The target is a nucleic acid-binding protein from Trichosporonaceae.

Target sequence: MLGLARPTLNTAKATLGQRGYAKATLIGRLGAKPEVRQAGNGKSYVTYNLAVPKPPKRNEEGEVVRDEQGYTVRDTNWFTIFNFRPTAAQYMANLEPGTQLMVEASLETRTTPTEAGNVKDLLLREISHQVVSRKKN

Starting nanobody, numbered sequentially along the chain: EVQLVESGGGLVQPGGSLRLSCAASGGSIYNLRMGWFRQAPGKEREFVAAISGFSGSTAYADSVKGRFTISADNSKNTAYLQMNSLKPEDTAVYYCAKGFGLEYFDWGQGTLVTVSS

Co-folded model of the target and the binder:
């Protein structure tokens, strides 16, 4: 009888042992509308800044710090996300500041050789995003 | 909206020091490159220094190596340029920029540095 050894679990793992994987999931709010930019080769891409709150601040007594309106005070991790899909400007055009997104992004380190030295950067490339909520007035 | 605001420019004598600051708001330096450029009167804008907010790796123009130090404080979303042993030829408007790879796509308004006796 066929032992259906599906290649999904054991076989795929064995054959994929040479592949790398680097992805991040981020949930945060847009700091500004996404911006359409032009690369040096003339192709367009989109960048946007995603604000991801840190845990609430605490004072020296261990109490949660609150603002004048009673909301918790948090520092922010800012991430710039790149979207290189040719159609990105079209489907991102309606995103307004404060829109909450869940973003799946690939992570890539790049070393850029320059006449003045090598600089190693981190590229966060959007794989997909989902609107979680929109800013209310 | 992303804004870059330079500060720390001024008048200084040859051999003196200044520290320039570039504060970013509404955006990130964590996974982007911060750079300093300068433009002297009648000249093209030229590269001075760059730092990766991710790795901390740096690059310097030959004319400033050993005299200028670029740094970043990711917790303050701020990049710095420490300028030592200043010379009259360092006189320029200094611009902070944010970018990736060889491209810089966000620029500050500039801060004037004058090195004169």
């Amino acid at each position: 009888m066929l032992g259906l050894a599906r290649p999904t679990l054991n076989t795929a793992k064995a054959t994929l042992g040479q592949r790398g994987y680097a992805k991040a999931t981020l949930i945060g709010r847009l700091g500004a509308k996404p911006e359409v930019r032009q690369a040096g080769n003339g192709k367009s891409y989109v960048t946007y800044n995603l604000a991801v709150p840190k845990p609430p601040k605490r004072n020296e007594e261990g109490e949660v710090v609150r603002d004048e309106q009673g909301y918790t005070v948090r520092d922010t991790n800012w991430f710039t996300i790149f979207n290189f899909r040719p159609t990105a400007a079209q489907y991102m055009a309606n995103l307004e500041p404060g829109t909450q997104l869940m973003v799946e992004a690939s992570l890539e380190t790049r070393t850029t050789p320059t006449e003045a030295g090598n600089v190693k950067d981190l590229l966060l490339r959007e794989i997909s995003h989902q609107v979680v909520s929109r800013k209310k007035n | 909206e992303v804004q870059l605001v330079e500060s720390g420019g001024g008048l200084v004598q040859p051999g003196g020091s200044l520290r320039l600051s570039c504060a970013a708001s509404g955006g990130s330096i964590y996974n982007l490159r911060m750079g300093w450029f300068r433009q002297a009167p009648g000249k093209e804008r030229e590269f001075v220094a760059a730092i990766s907010g991710f790795s901390g790796s740096t690059a310097y123009a030959d004319s400033v190596k050993g005299r200028f130090t670029i740094s970043a404080d990711n917790s303050k979303n701020t990049a710095y340029l420490q300028m030592n042993s200043l010379k009259p030829e360092d006189t320029a408007v200094y611009y902070c920029a944010k970018g990736f790879g060889l491209e810089y796509f966000d620029w500050g308004q500039g801060t004037l540095v004058t090195v004169s006796s």

Every structure and every change in binding described here is computed, not measured.

Problem: How do the CDR1 substitutions N31M and L32G affect the starting nanobody?

Solution: Predicted affinity is about the same, so the starting design remains the incumbent. M31 gives up asparagine's hydrogen bond to the target's T80 backbone and rests against target F79, T80 and L124. G32 loses leucine's contacts with target T80 and F82. New interactions, including a bond from the binder's G101 backbone to target D121, may offset these losses.

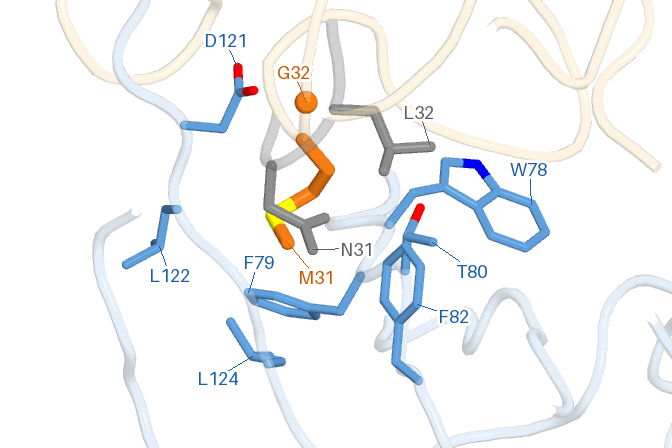
N31M and L32G near target F79, T80, F82 and L124, with old side chains gray, new ones orange and target residues blue. The close-ups each come from a single predicted structure, whose polar contacts are dashed; some don't hold up in repeat predictions, and the text doesn't count them.

Problem: What happens when G26F and Y30N are made together in CDR1?

Solution: The pair is predicted to strengthen binding, and this variant becomes the incumbent. Position 26 exchanges a backbone hydrogen bond to target N49 for an aromatic ring lying against target G31 and W78. Y30 leans on target N77 and W78, whereas N30 hydrogen-bonds to the W78 backbone. The added nonpolar contact, the new bond or both could be responsible.

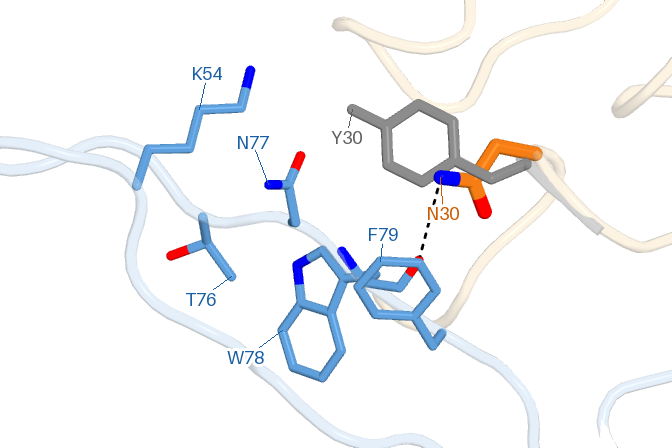
Y30N beside target N77, W78 and F79.

Problem: How does N31S, in CDR1, compare with the incumbent?

Solution: Predicted affinity is lower, and N31 stays. Asparagine bonds to the target's T80 backbone and contacts its L122 and L124, while serine only grazes this patch and is probably too short to make the bond. The binder's neighboring N30 also loses its bond to target W78.

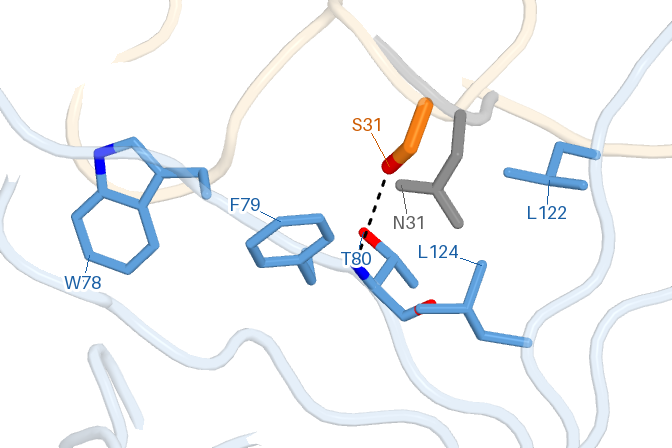
N31S with target F79, T80, L122 and L124.

Problem: What follows from G27S in CDR1 combined with F54W in CDR2?

Solution: The pair is computed to be roughly neutral and is not kept. S27 settles against target N49, which glycine only brushes. W54 preserves phenylalanine's contacts with target T109, D121 and L122 and adds K120. The site seems to accept a larger aromatic ring without rewarding it.

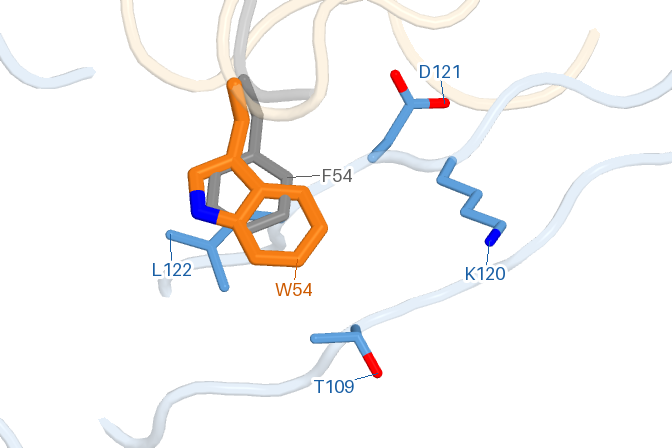
F54W among target T109, K120, D121 and L122.

Problem: What is the effect of S55A in CDR2?

Solution: Predicted binding hardly changes, and the incumbent stands. Alanine cannot make serine's hydrogen bond to the target's K120 backbone, but it still touches that residue. The hydroxyl appears dispensable, perhaps because its bond does little more than replace one to water.

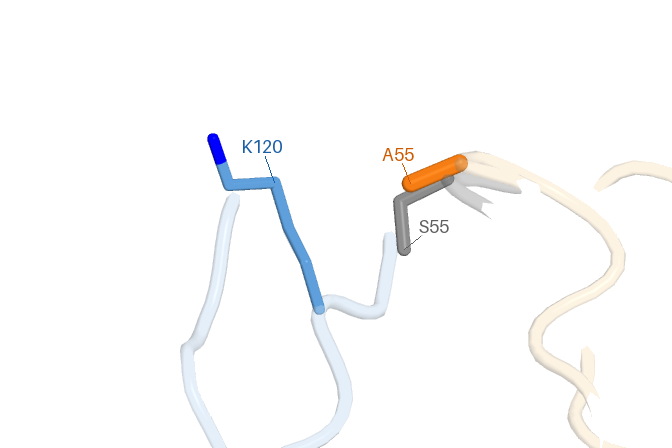
S55A next to target K120.

Problem: How does the binder fare with R33H in CDR1?

Solution: It is more likely to bind, by the model, and H33 is carried forward. Arginine forms a salt bridge with target D121 and a hydrogen bond to target T112. Histidine gives up both, but stays against target V119 and D121 and hydrogen-bonds to D121 through both side chain and backbone. Binder N31 also gains a backbone bond with target L122, and binder K98 bonds to target N49 and T80. Although a few other contacts lapse, the compact ring may let the loops seat better on the target's strands.

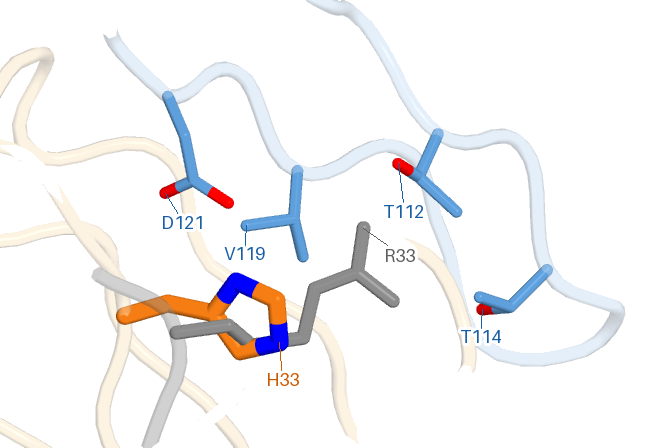
R33H with target T112, T114, V119 and D121.

Problem: What does S52Y, in CDR2, do to the new incumbent?

Solution: It is predicted to weaken binding greatly, so S52 is retained. Serine hydrogen-bonds to the target's K120 backbone and to D121, while tyrosine makes neither bond and lies against target V119. Binder H33 loses its own contact with V119, and binder N31 its backbone bond with target L122, suggesting that the bulky ring displaces nearby residues.

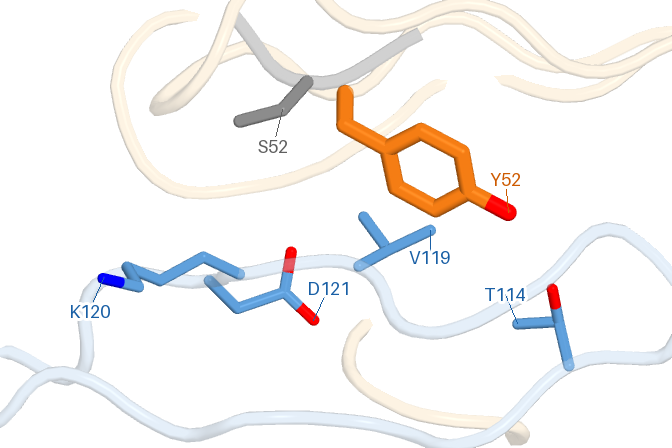
S52Y near target V119, K120 and D121.

Problem: How does a variant with G27P in CDR1 and F54K in CDR2 perform?

Solution: It is computed to be strongly unfavorable and is dropped. P27 makes fuller contact with target W78 than glycine does, but K54 finds no stable partner where phenylalanine covers target T109, K120, D121 and L122. The binder shifts, and its N30 and N31 lose their bonds to the backbone of target W78 and T80. Either the missing ring or proline's restriction of the loop could be the cause.

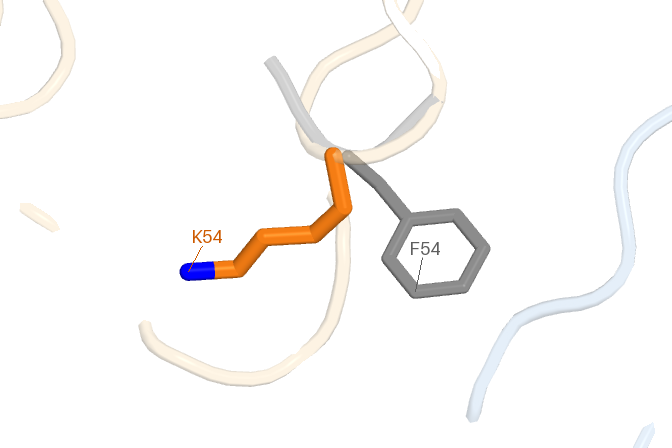
F54K, with the old binder laid onto the new pose and no target residue near enough to draw.

Problem: What results from pairing S28L in CDR1 with S55A in CDR2?

Solution: Predicted affinity is higher, and both substitutions enter the incumbent. S28 contacts target W78 and F79 and bonds to their backbone, yet L28 has no lasting target contact. A55 again loses the bond to target K120, and binder S52 and S57 lose bonds too. In return, binder N31, L32 and S52 gain packing against target L124, D121 and K120, respectively. The earlier neutrality of S55A points toward S28L, but that test has a different background, and the contacts do not clearly explain the gain.

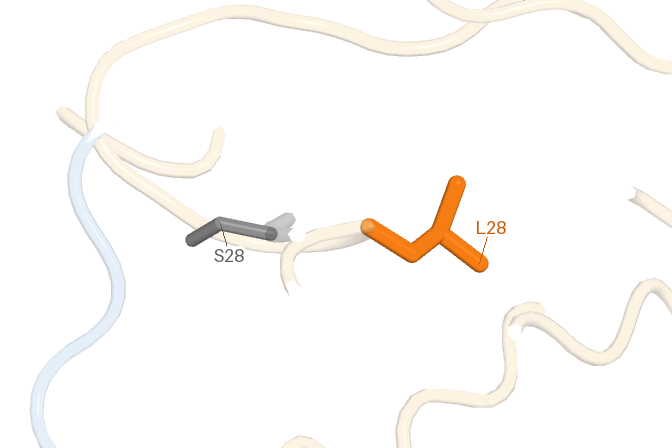
S28L, with the old binder overlaid on the new pose and no target residue within drawing range.

Problem: What do N30L and N31A do together in CDR1?

Solution: The variant is far less likely to bind, by the model, and both asparagines stay. N30 touches target W78 and now bonds to target T80, while leucine holds on to neither. A31 keeps the backbone-to-backbone bond with target L122 but loses the side-chain bonds to the T80 and L122 backbone, along with the L124 contact. Nonpolar side chains cannot supply these bonds, which probably explains the drop.

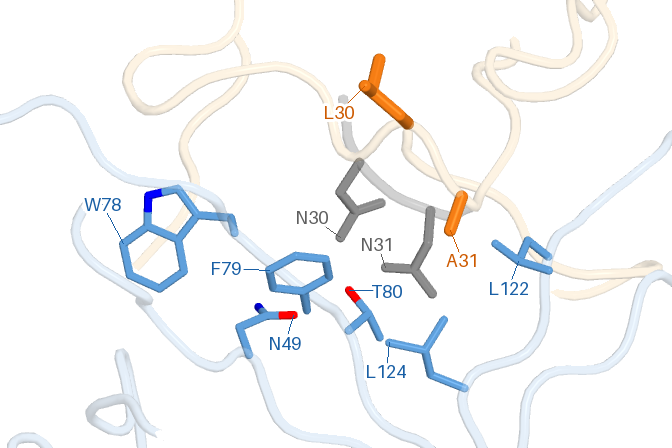
N30L and N31A with target W78, T80, L122 and L124.

Problem: How do L32K in CDR1 and S57N in CDR2 change the prediction?

Solution: They are computed to be unfavorable, and neither is adopted. Leucine contacts target T80, F82 and D121, of which lysine keeps only T80. N57 bonds to the target's N118 backbone and presses on K120, which serine merely skims. Elsewhere, the salt bridge from binder D106 to target R37 disappears. Placing a charge by the nonpolar ring of target F82 may cost more than N57 returns.

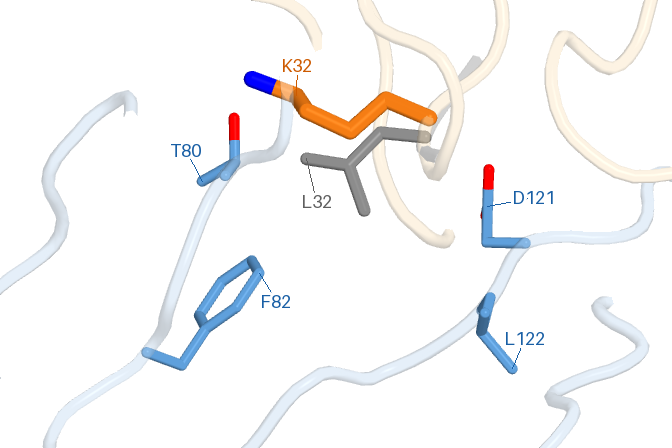
L32K beside target T80, F82, D121 and L122.

Problem: What is the outcome of F26Y in CDR1 with G99F in CDR3?

Solution: Predicted affinity is much lower, leaving the incumbent in place. Y26 keeps phenylalanine's contacts with target G31, A32 and W78, loses N49, and adds hydrogen bonds to G31 and W78. G99 lightly touches target D121, whereas F99 has no consistent partner. Binder N31 loses its bonds to target L122, and binder L32 its contact with D121. Bulk at 99 may disturb the adjacent loop, though neither substitution is tested alone.

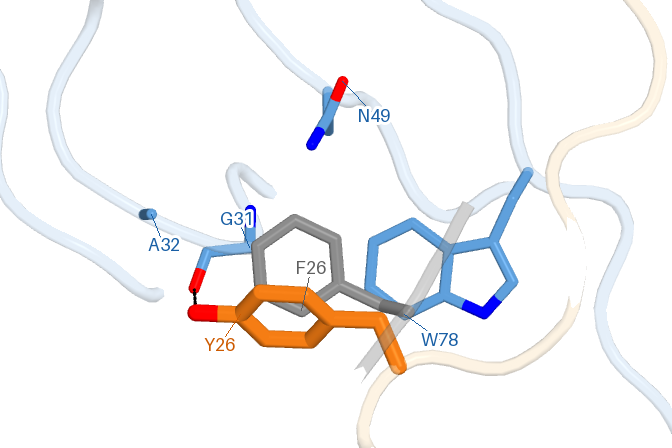
F26Y with target G31, A32, N49 and W78.

Problem: Where does a variant with L32Y in CDR1 and S52R in CDR2 stand?

Solution: The pair is predicted to weaken binding sharply and is discarded. In the incumbent, L32 rests on target T80, F82 and D121, and S52 bonds to the target's K120 backbone. The variant cannot be placed reliably, so its contacts are unknown. Crowding is plausible because both side chains grow, and it would agree with the S52Y result.

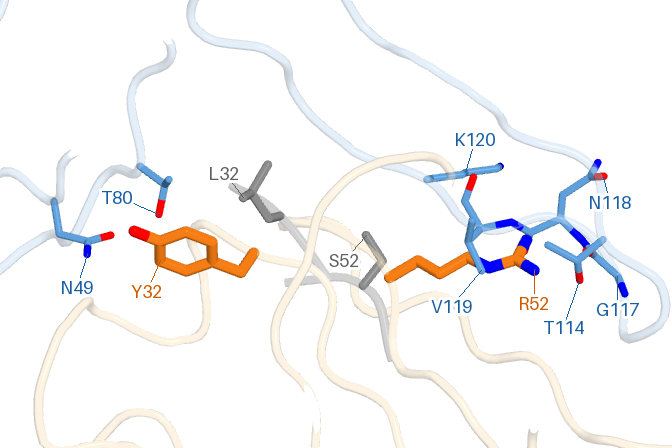
L32Y and S52R, with the variant laid onto the earlier design's pose, near target N49, T80, V119 and K120.

Problem: What comes of G27K in CDR1 together with D106Y in CDR3?

Solution: By the model, this variant is much less likely to bind, and it is set aside. K27 forms a salt bridge with target D75, where glycine only grazes target W78. Y106 hydrogen-bonds to target N49 but forfeits aspartate's salt bridge with target R37. Binder F26 also loses contact with target G31 and A32, and binder N30 with W78. The new interactions apparently fail to repay these losses, but the blame cannot be divided.

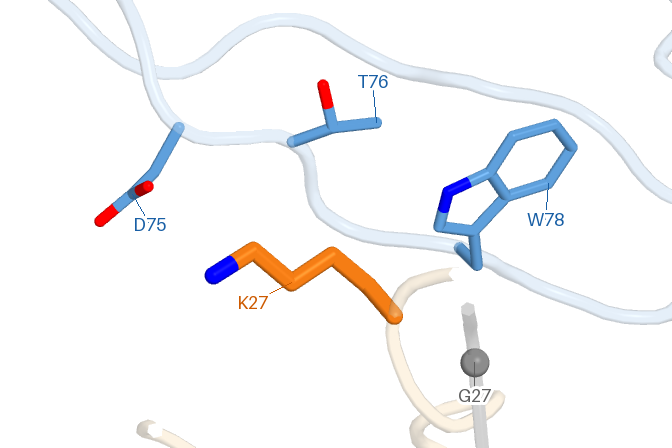
G27K near target D75, T76 and W78, with the old binder laid onto the new pose.

Problem: How does F105L, in CDR3, affect the incumbent?

Solution: Predicted affinity is essentially unchanged, so F105 remains. Both side chains lie against target R37, and L105 adds a bond to it from the binder's backbone. An aromatic ring seems unnecessary for this contact.

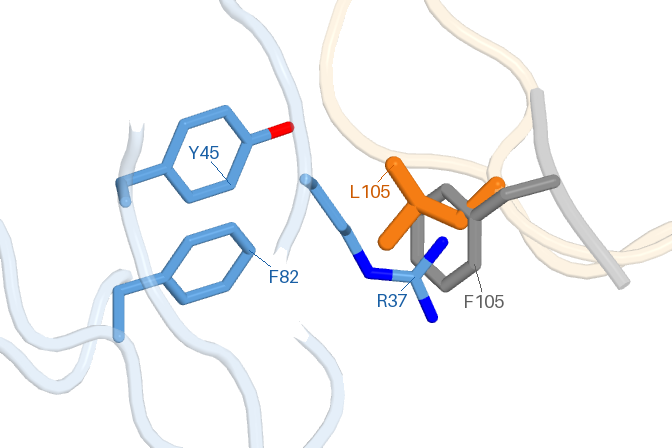
F105L with target R37, Y45 and F82.

The best design overall carries G26F, S28L, Y30N, R33H and S55A. Its predicted affinity is far higher than that of the starting nanobody, and its interface is modelled with confidence.

Final sequence: EVQLVESGGGLVQPGGSLRLSCAASFGLINNLHMGWFRQAPGKEREFVAAISGFAGSTAYADSVKGRFTISADNSKNTAYLQMNSLKPEDTAVYYCAKGFGLEYFDWGQGTLVTVSS

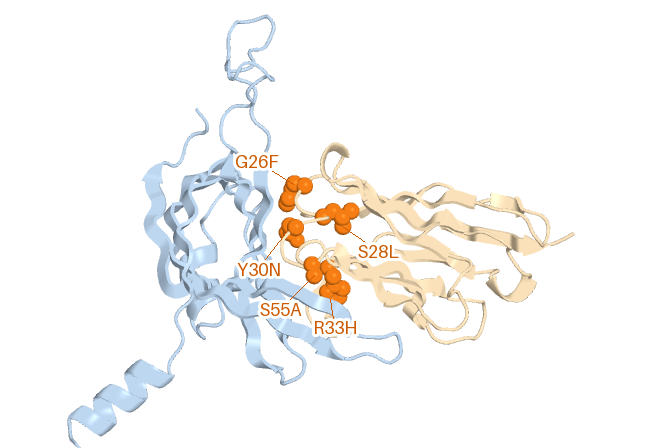
The final complex, with the target pale blue, the binder pale orange and side chains that differ from the start as orange spheres.

The predictions favor a binder that fits compact polar side chains against the target's strands: asparagine at 30 and 31 for target T80 and L122, histidine over arginine at 33 for target D121, and serine at 52 for the K120 backbone. Around these they favor nonpolar cover, with binder F26 on target G31 and W78, binder L32 and F100 on target F82, and an aromatic ring at 54 on target T109 and L122. Target R37 is met by aspartate at binder position 106 and either phenylalanine or leucine at 105. Binder positions 28 and 55 need no hydroxyl.

The clearest things to avoid, by the model, are shortening the binder's N31 to serine and putting bulk at 52. Evidence from paired substitutions also cautions against lysine or tyrosine at 32, lysine at 54, proline or lysine at 27, a large residue at 99, nonpolar residues at both 30 and 31, and removing the charge at 106.